Designing a nanobody against a Limisphaerales MerR family regulator

The starting design is a nanobody that sits against a mostly helical surface of a MerR family transcriptional regulator from Limisphaerales, using all three CDRs and part of its framework. The structures here are computed rather than measured, so every effect on binding drawn from them is a prediction too.

Target sequence, possibly one domain of the protein: MTQSPCDSPLVALDGYEPGPELLHSIEAAARMTHVPRRLIALYCRHGLVAPVMDPEAGGWFFNDDGIRALRRIEHLRLMCGMNFTAIRLVLELLDEVERLQRELRFLRRR

Starting nanobody: QVQLQESGGGLVQPGGSLRLSCAASGDNFSNYVMGWYRQAPGHQRELVAVKASLGRPNYTESVKGRFTISRDNARKMVYLQMNSLKPEDTAVYYCNALRFLNGYDVDDTEEYWGQGTQVTVSS

Backbone model:
């Protein structure tokens, strides 16, 4: 009946159509992703998501890629039951797949 | 238990380069995310770069393309190659080791810091 949350780990790859870059504060990111601010900071320090630093504000900000990464981490953790070592590996592999897909599109257009 | 010792800081002209080193002692070096942080006077300590044993490093945006973090698990060393240095890179740079103790509990985190090494970029 209902699809298991772990049946498609590629759900974390949802559409990748960048619009104008919008920066979200860590507080806004927490509201948007339902990830507590403290966990977002820990994920950044553990290398699971890359923040954008705003020198004028002196704080951490996140673009759309960062928001998507946070949602991906929480999906893998809560819905797929992965430990953080596994999550790190999956995130790295997904990034590499995305990079290779972009490279293939470029080469195919040339 | 991990102890971290930084070296390689100094005075350099804008546009110059420095390579910071961090020697780690203790077990399980490969299980830590190694990182470089920096703190300028009057500012909060900020993340510069992190590197787990596997995968790509992550950098704060202001240093992308100029700084490179690397690690040598066999020698328990972490490096930060800093190129095209700017006056705003002036800070004390700290080595950091961080890991999840329980891979399912974010609150079970183990963390160690070095003593810091001063980097000054001045004309």
């Amino acid at each position: 009946m209902t699809q298991s949350p772990c049946d498609s780990p590629l759900v974390a790859l949802d559409g990748y159509e960048p619009g104008p870059e919008l920066l979200h504060s860590i507080e806004a990111a927490a509201r948007m992703t339902h990830v507590p601010r403290r966990l977002i900071a820990l994920y950044c320090r553990h290398g699971l998501v890359a923040p954008v630093m705003d020198p004028e504000a002196g704080g951490w900000f996140f673009n759309d890629d960062g928001i998507r990464a946070l949602r991906r981490i929480e999906h893998l953790r809560l819905m797929c039951g992965m430990n953080f070592t596994a999550i790190r590996l999956v995130l790295e592999l997904l990034d590499e797949v995305e990079r290779l897909q972009r490279e293939l599109r470029f080469l195919r257009r040339r | 238990q991990v102890q971290l010792q930084e070296s390689g800081g100094g005075l350099v002209q804008p546009g110059g380069s420095l390579r910071l080193s961090c020697a780690a002692s203790g077990d399980n070096f490969s299980n830590y995310v190694m990182g470089w942080y920096r703190q300028a006077p009057g500012h909060q300590r900020e993340l510069v770069a992190v590197k787990a044993s596997l995968g790509r490093p992550n950098y704060t945006e202001s240093v992308k393309g100029r700084f490179t973090i690397s690690r040598d698990n066999a020698r328990k060393m972490v490096y930060l190659q800093m190129n095209s240095l700017k006056p705003e890179d002036t800070a004390v740079y700290y080595c950091n080791a961080l890991r999840f103790l329980n891979g399912y509990d974010v609150d079970d985190t183990e963390e160690y810091w070095g003593q810091g090494t001063q980097v000054t970029v001045s004309s």

Numbering is sequential along each chain, with no antibody scheme. In CDR3, L98, F100 and V106 cover target L39, R45, H46 and F84, while binder D107 and E111 form salt bridges with target R38 and R45. CDR1 meets target H46, CDR2 reaches target R88, E92 and E96, and the framework contacts target R45 and W60. Each mutant alters the nanobody and is compared with the best design so far, initially this one.

The first mutant combines L to H at position 54 with V to I at position 106, and the pair is predicted to be harmless but no help. In CDR2, either residue 54 only grazes target E92. Isoleucine keeps valine's contacts with target L39 and F84 and adds L42 and Y43, without a net gain. Neither change is kept.

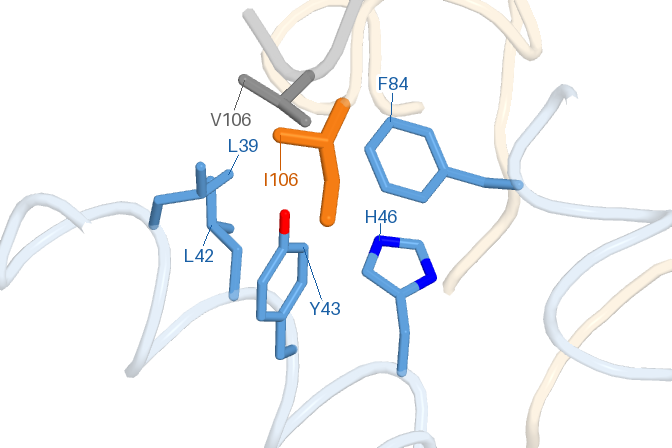
V to I at position 106, with the old side chain gray, the new one orange, and target L39, L42, Y43, H46 and F84 blue. These views use one predicted model apiece and draw its polar contacts as dashes; the text goes by what most predictions agree on, which may be fewer bonds.

Changing V to Y at position 106 is predicted to diminish binding. Valine nestles against target L39 and F84, whereas the mutant cannot be placed reliably. The aromatic ring may be too bulky for this hydrophobic patch.

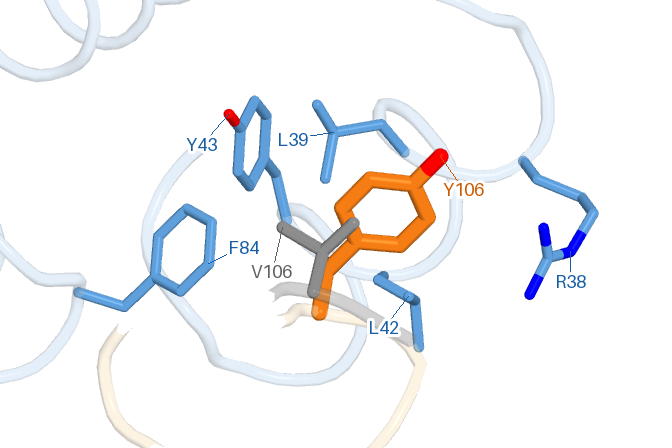
V to Y at position 106, with target R38, L39, L42, Y43 and F84.

With Y to D at position 104, the mutant comes out behind in the prediction. This CDR3 tyrosine lies against target loop residues M82 and N83. Aspartate finds no lasting partner, probably because a short, charged group cannot replace the ring's broad surface.

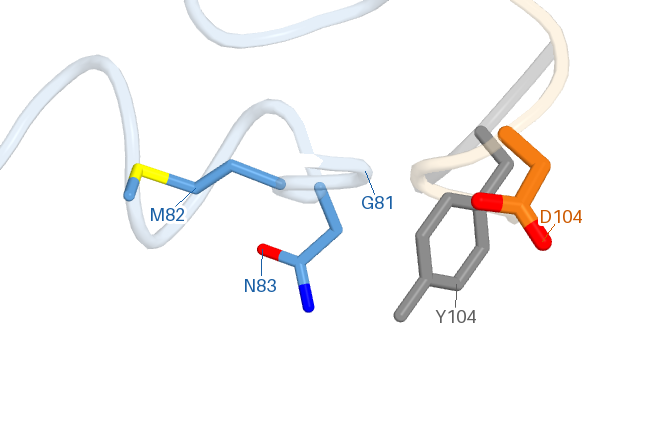
Y to D at position 104, beside target G81, M82 and N83.

In CDR1, V to Y at position 33 is expected to reduce affinity sharply. Valine rests on target H46, and with tyrosine the modeled arrangement becomes uncertain. There may be little room for a ring where CDR3 also crowds around that histidine.

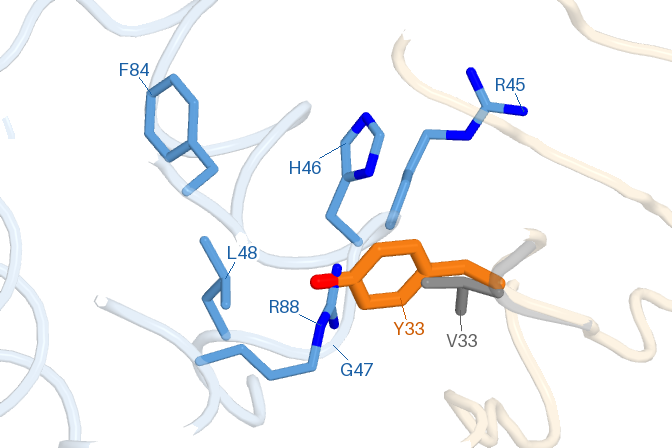
V to Y at position 33, overlaid on the earlier design's pose, with target R45, H46, G47, L48, F84 and R88.

Y to L at position 104 is predicted to be harmful. Leucine retains the contact with target N83 but loses M82. Taken with the aspartate result, this suggests that tyrosine's size or flat shape matters and that hydrophobicity alone is insufficient.

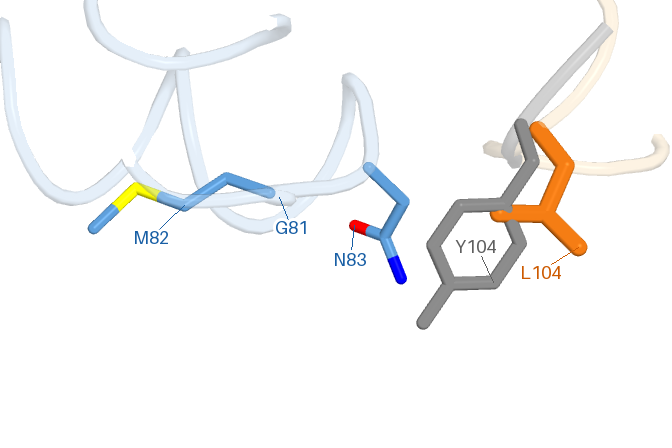
Y to L at position 104, beside target G81, M82 and N83.

In CDR3, G to H at position 103 is predicted to destabilize the complex. Histidine preserves glycine's backbone hydrogen bond with target F84, touches N83 and hydrogen bonds to T85. However, binder Y104 loses target M82, and binder V106 trades target L39 for L42 and H46. The added side chain may shift the loop at a cost that outweighs its own contacts.

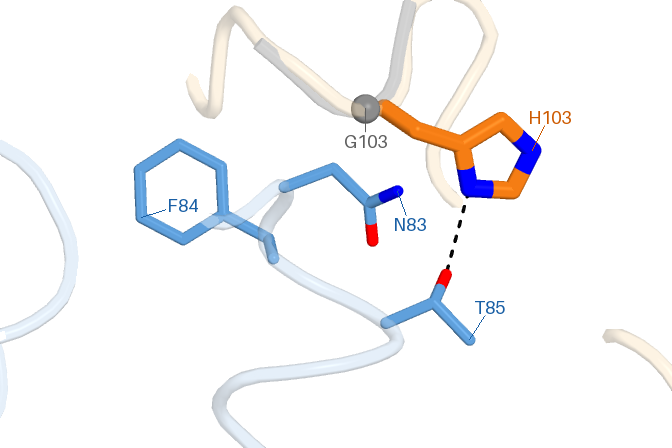
G to H at position 103, with target N83, F84 and T85.

The mutant with R to N at position 56 falls behind in the prediction. This CDR2 arginine forms a salt bridge with target E96, despite lying near the like charge of target R99. The asparagine mutant has no dependable placement, plausibly because it lacks both the charge and the reach for that pairing.

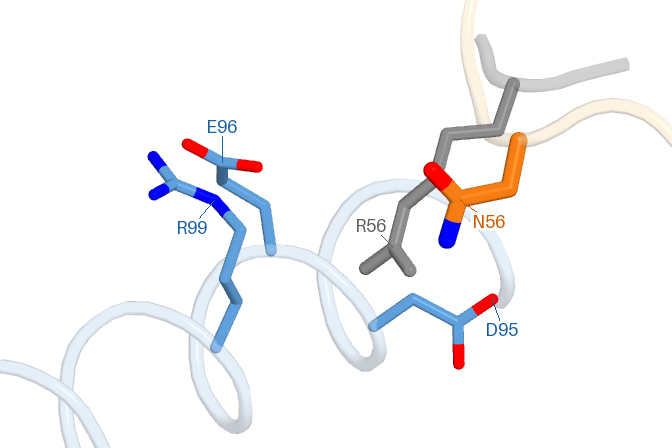
R to N at position 56, with target D95, E96 and R99.

F to P at position 100 leaves predicted binding about the same. Phenylalanine lies against target H46 and F84, while proline only brushes H46. New contacts elsewhere, including binder L101 against target Y43, may compensate. The change is not kept.

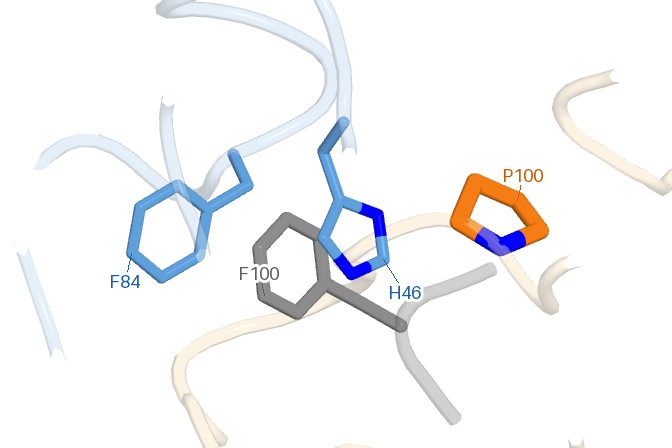
F to P at position 100, with target H46 and F84.

D to N at position 107 is predicted to be very harmful. Aspartate pairs with target R38, and with asparagine no trustworthy pose emerges. Since the two side chains are almost the same size, the lost negative charge is the likeliest cause.

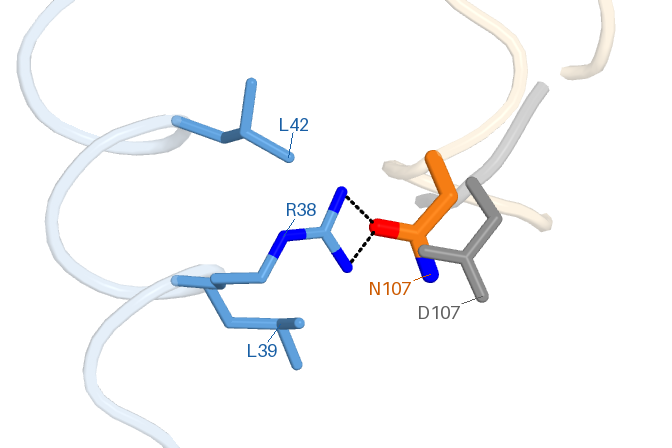
D to N at position 107, with target R38, L39 and L42.

Changing V to M at position 106 is expected to reduce affinity greatly. Valine's fit against target L39 and F84 gives way to an uncertain placement. With isoleucine tolerated and tyrosine disfavored, the site seems to prefer a compact, beta-branched side chain over a longer hydrophobic one.

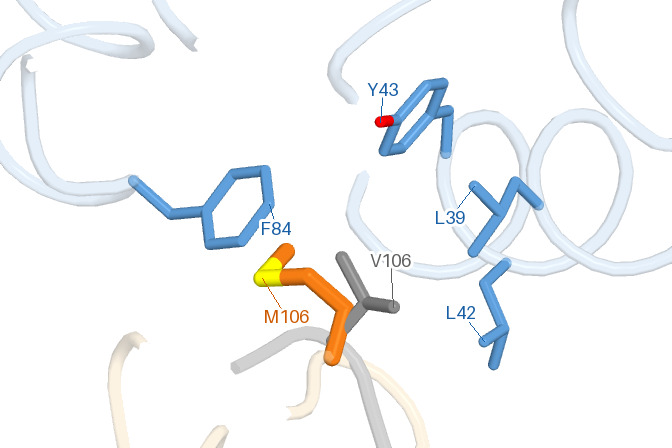
V to M at position 106, overlaid on the earlier design's pose, with target L39, L42, Y43 and F84.

L to K at position 54 comes out level in the prediction. Like leucine, lysine only skims target E92, and no salt bridge forms despite the opposite charges. The starting design remains the best design so far.

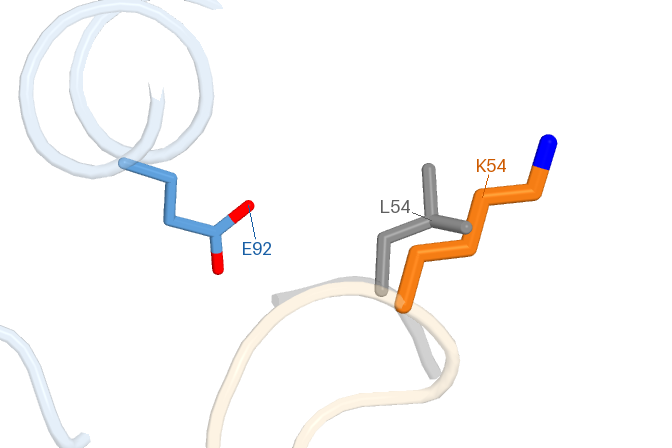
L to K at position 54, with target E92.

In CDR3, T to Q at position 109 is predicted to boost binding. Threonine hardly reaches target H46, whereas the longer glutamine hydrogen bonds to it and leans on target L42. Binder F100 also gains target L42, and binder V106 gains target R77. This closer fit probably explains the benefit, and the change is carried forward.

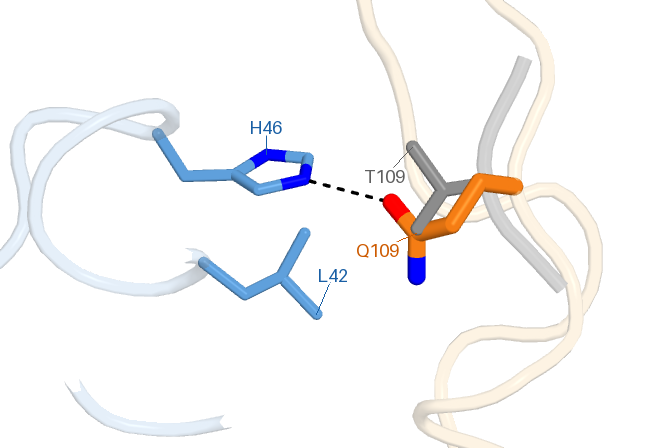
T to Q at position 109, with target L42 and H46.

Together, F to E at position 100 and L to M at position 101 are predicted to stabilize the complex. Glutamate leaves phenylalanine's partners, target L42, H46 and F84, for a hydrogen bond to target T85 and a salt bridge with R88. Methionine covers the vacated patch, where leucine had no stable contact, and takes over the backbone hydrogen bond to target F84 from binder G103. The changes look complementary, but neither can be credited alone. Both are kept.

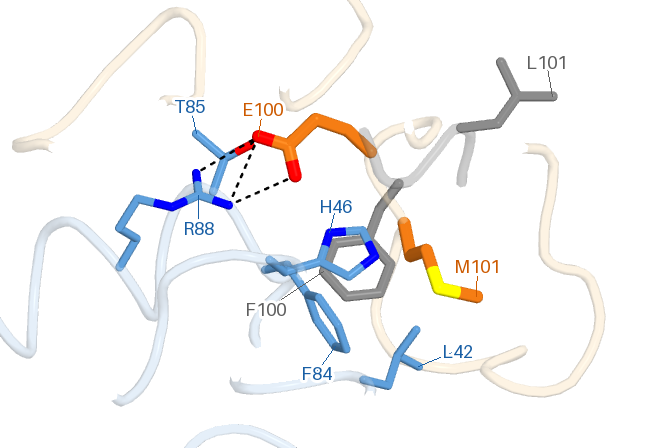
F to E at position 100 and L to M at position 101, with target L42, H46, F84, T85 and R88.

L to F at position 54 is predicted to diminish binding. Leucine now lightly touches target T85 and R88, and phenylalanine brushes only R88. Such faint contacts do not readily explain the loss. Leucine stays.

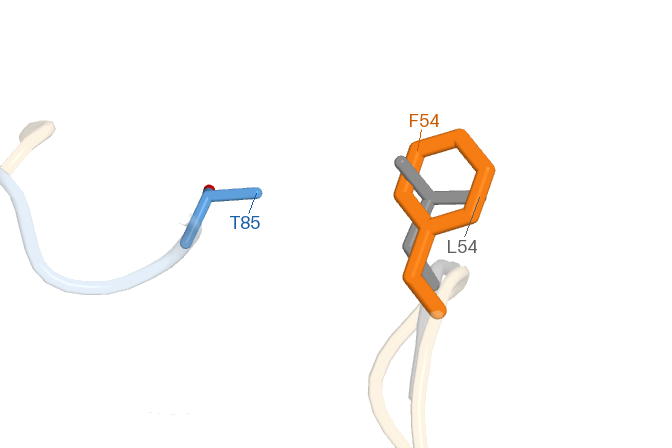
L to F at position 54, with target T85.

R to K at position 99 comes out ahead in the prediction. Both CDR3 side chains make only glancing contact with target H46, so the effect may be indirect. Binder L54 gains target L89, while framework contacts with target V52 and M53 disappear. This mutant becomes the best design so far.

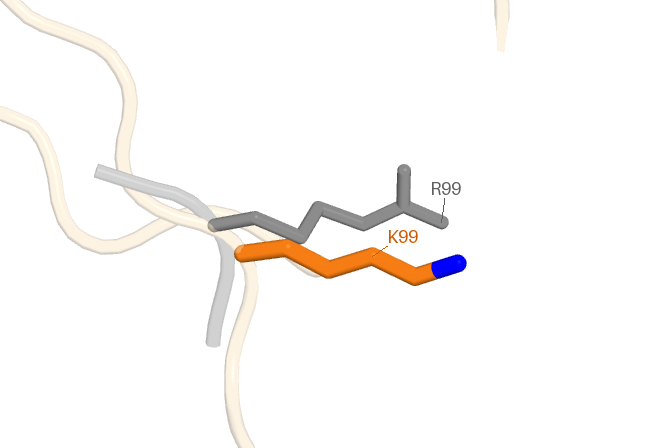
R to K at position 99, with no target residue near enough to be drawn.

Q to V at position 109 is expected to enhance affinity. In the best design so far, glutamine has lost its hydrogen bond to target H46 and only skirts L42 and R45. Valine settles against target L42, suggesting that contact with this leucine is the useful feature shared by both changes here. Valine is kept.

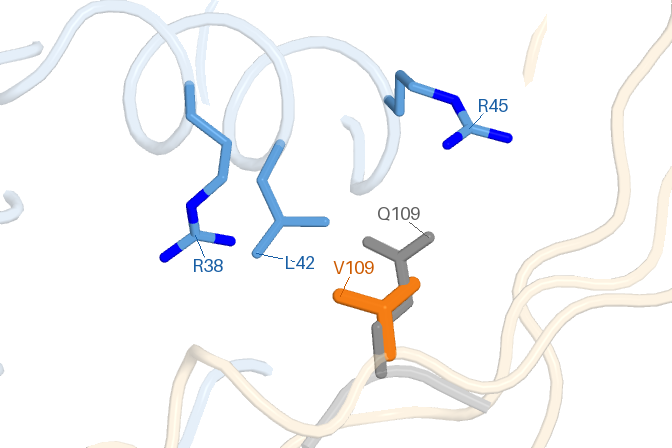
Q to V at position 109, with target R38, L42 and R45.

N to L at position 102 is predicted to destabilize the complex severely. Either residue scarcely meets target N83, but binder M101 loses target L42, and binder G103 loses a backbone hydrogen bond to target R77. Asparagine may support the CDR3 shape that positions these neighbors, and it is retained.

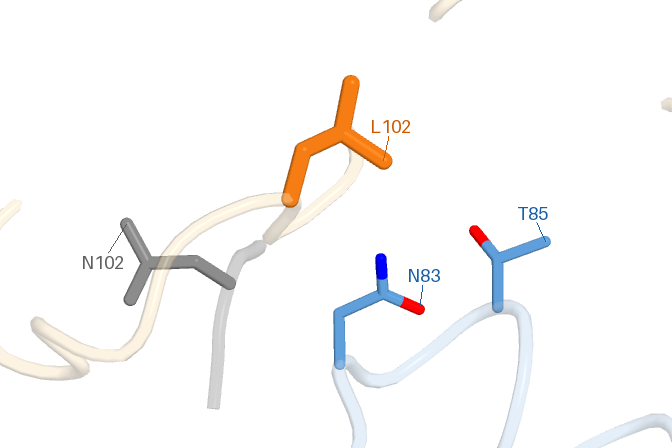
N to L at position 102, with target N83 and T85.

The best design overall comes out far ahead of the start in the prediction, with a confidently modeled interface. It carries R to K at position 99, F to E at position 100, L to M at position 101 and T to V at position 109.

Final nanobody: QVQLQESGGGLVQPGGSLRLSCAASGDNFSNYVMGWYRQAPGHQRELVAVKASLGRPNYTESVKGRFTISRDNARKMVYLQMNSLKPEDTAVYYCNALKEMNGYDVDDVEEYWGQGTQVTVSS

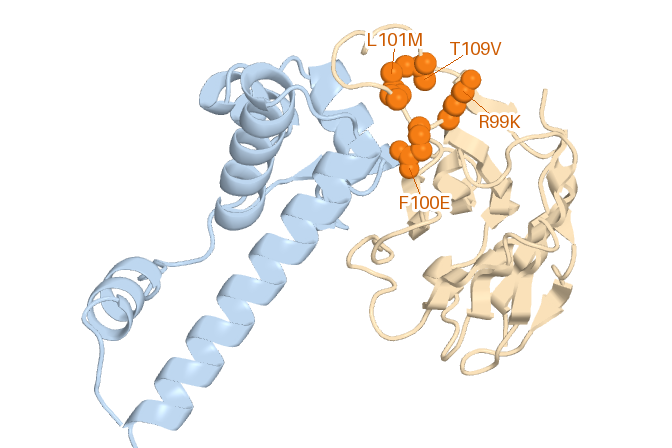
The whole final complex, with the target pale blue, the binder pale orange and side chains that differ from the start as orange spheres.

Against this target, the predictions favor a CDR3 that covers target L39, L42, H46 and F84 with hydrophobic side chains and meets the surrounding arginines with acidic ones. On the binder, that means valine or isoleucine at 106, valine at 109, and M101 alongside E100, which pairs with target R88. Binder D107 should keep its charge for target R38, and binder R56 its charge and reach for target D95 or E96. Binder Y37, L98 and E111 hold target R45 in both the starting and final models, though they are untested.

The predictions also favor binder K99, N102, G103 and Y104, possibly through loop shape, although Y104 is tested only in the starting design and is not among the final contacts. They argue against tyrosine at binder position 33, phenylalanine at 54, leucine at 102, histidine at 103, tyrosine or methionine at 106, and neutral asparagine in place of the charges at 56 and 107.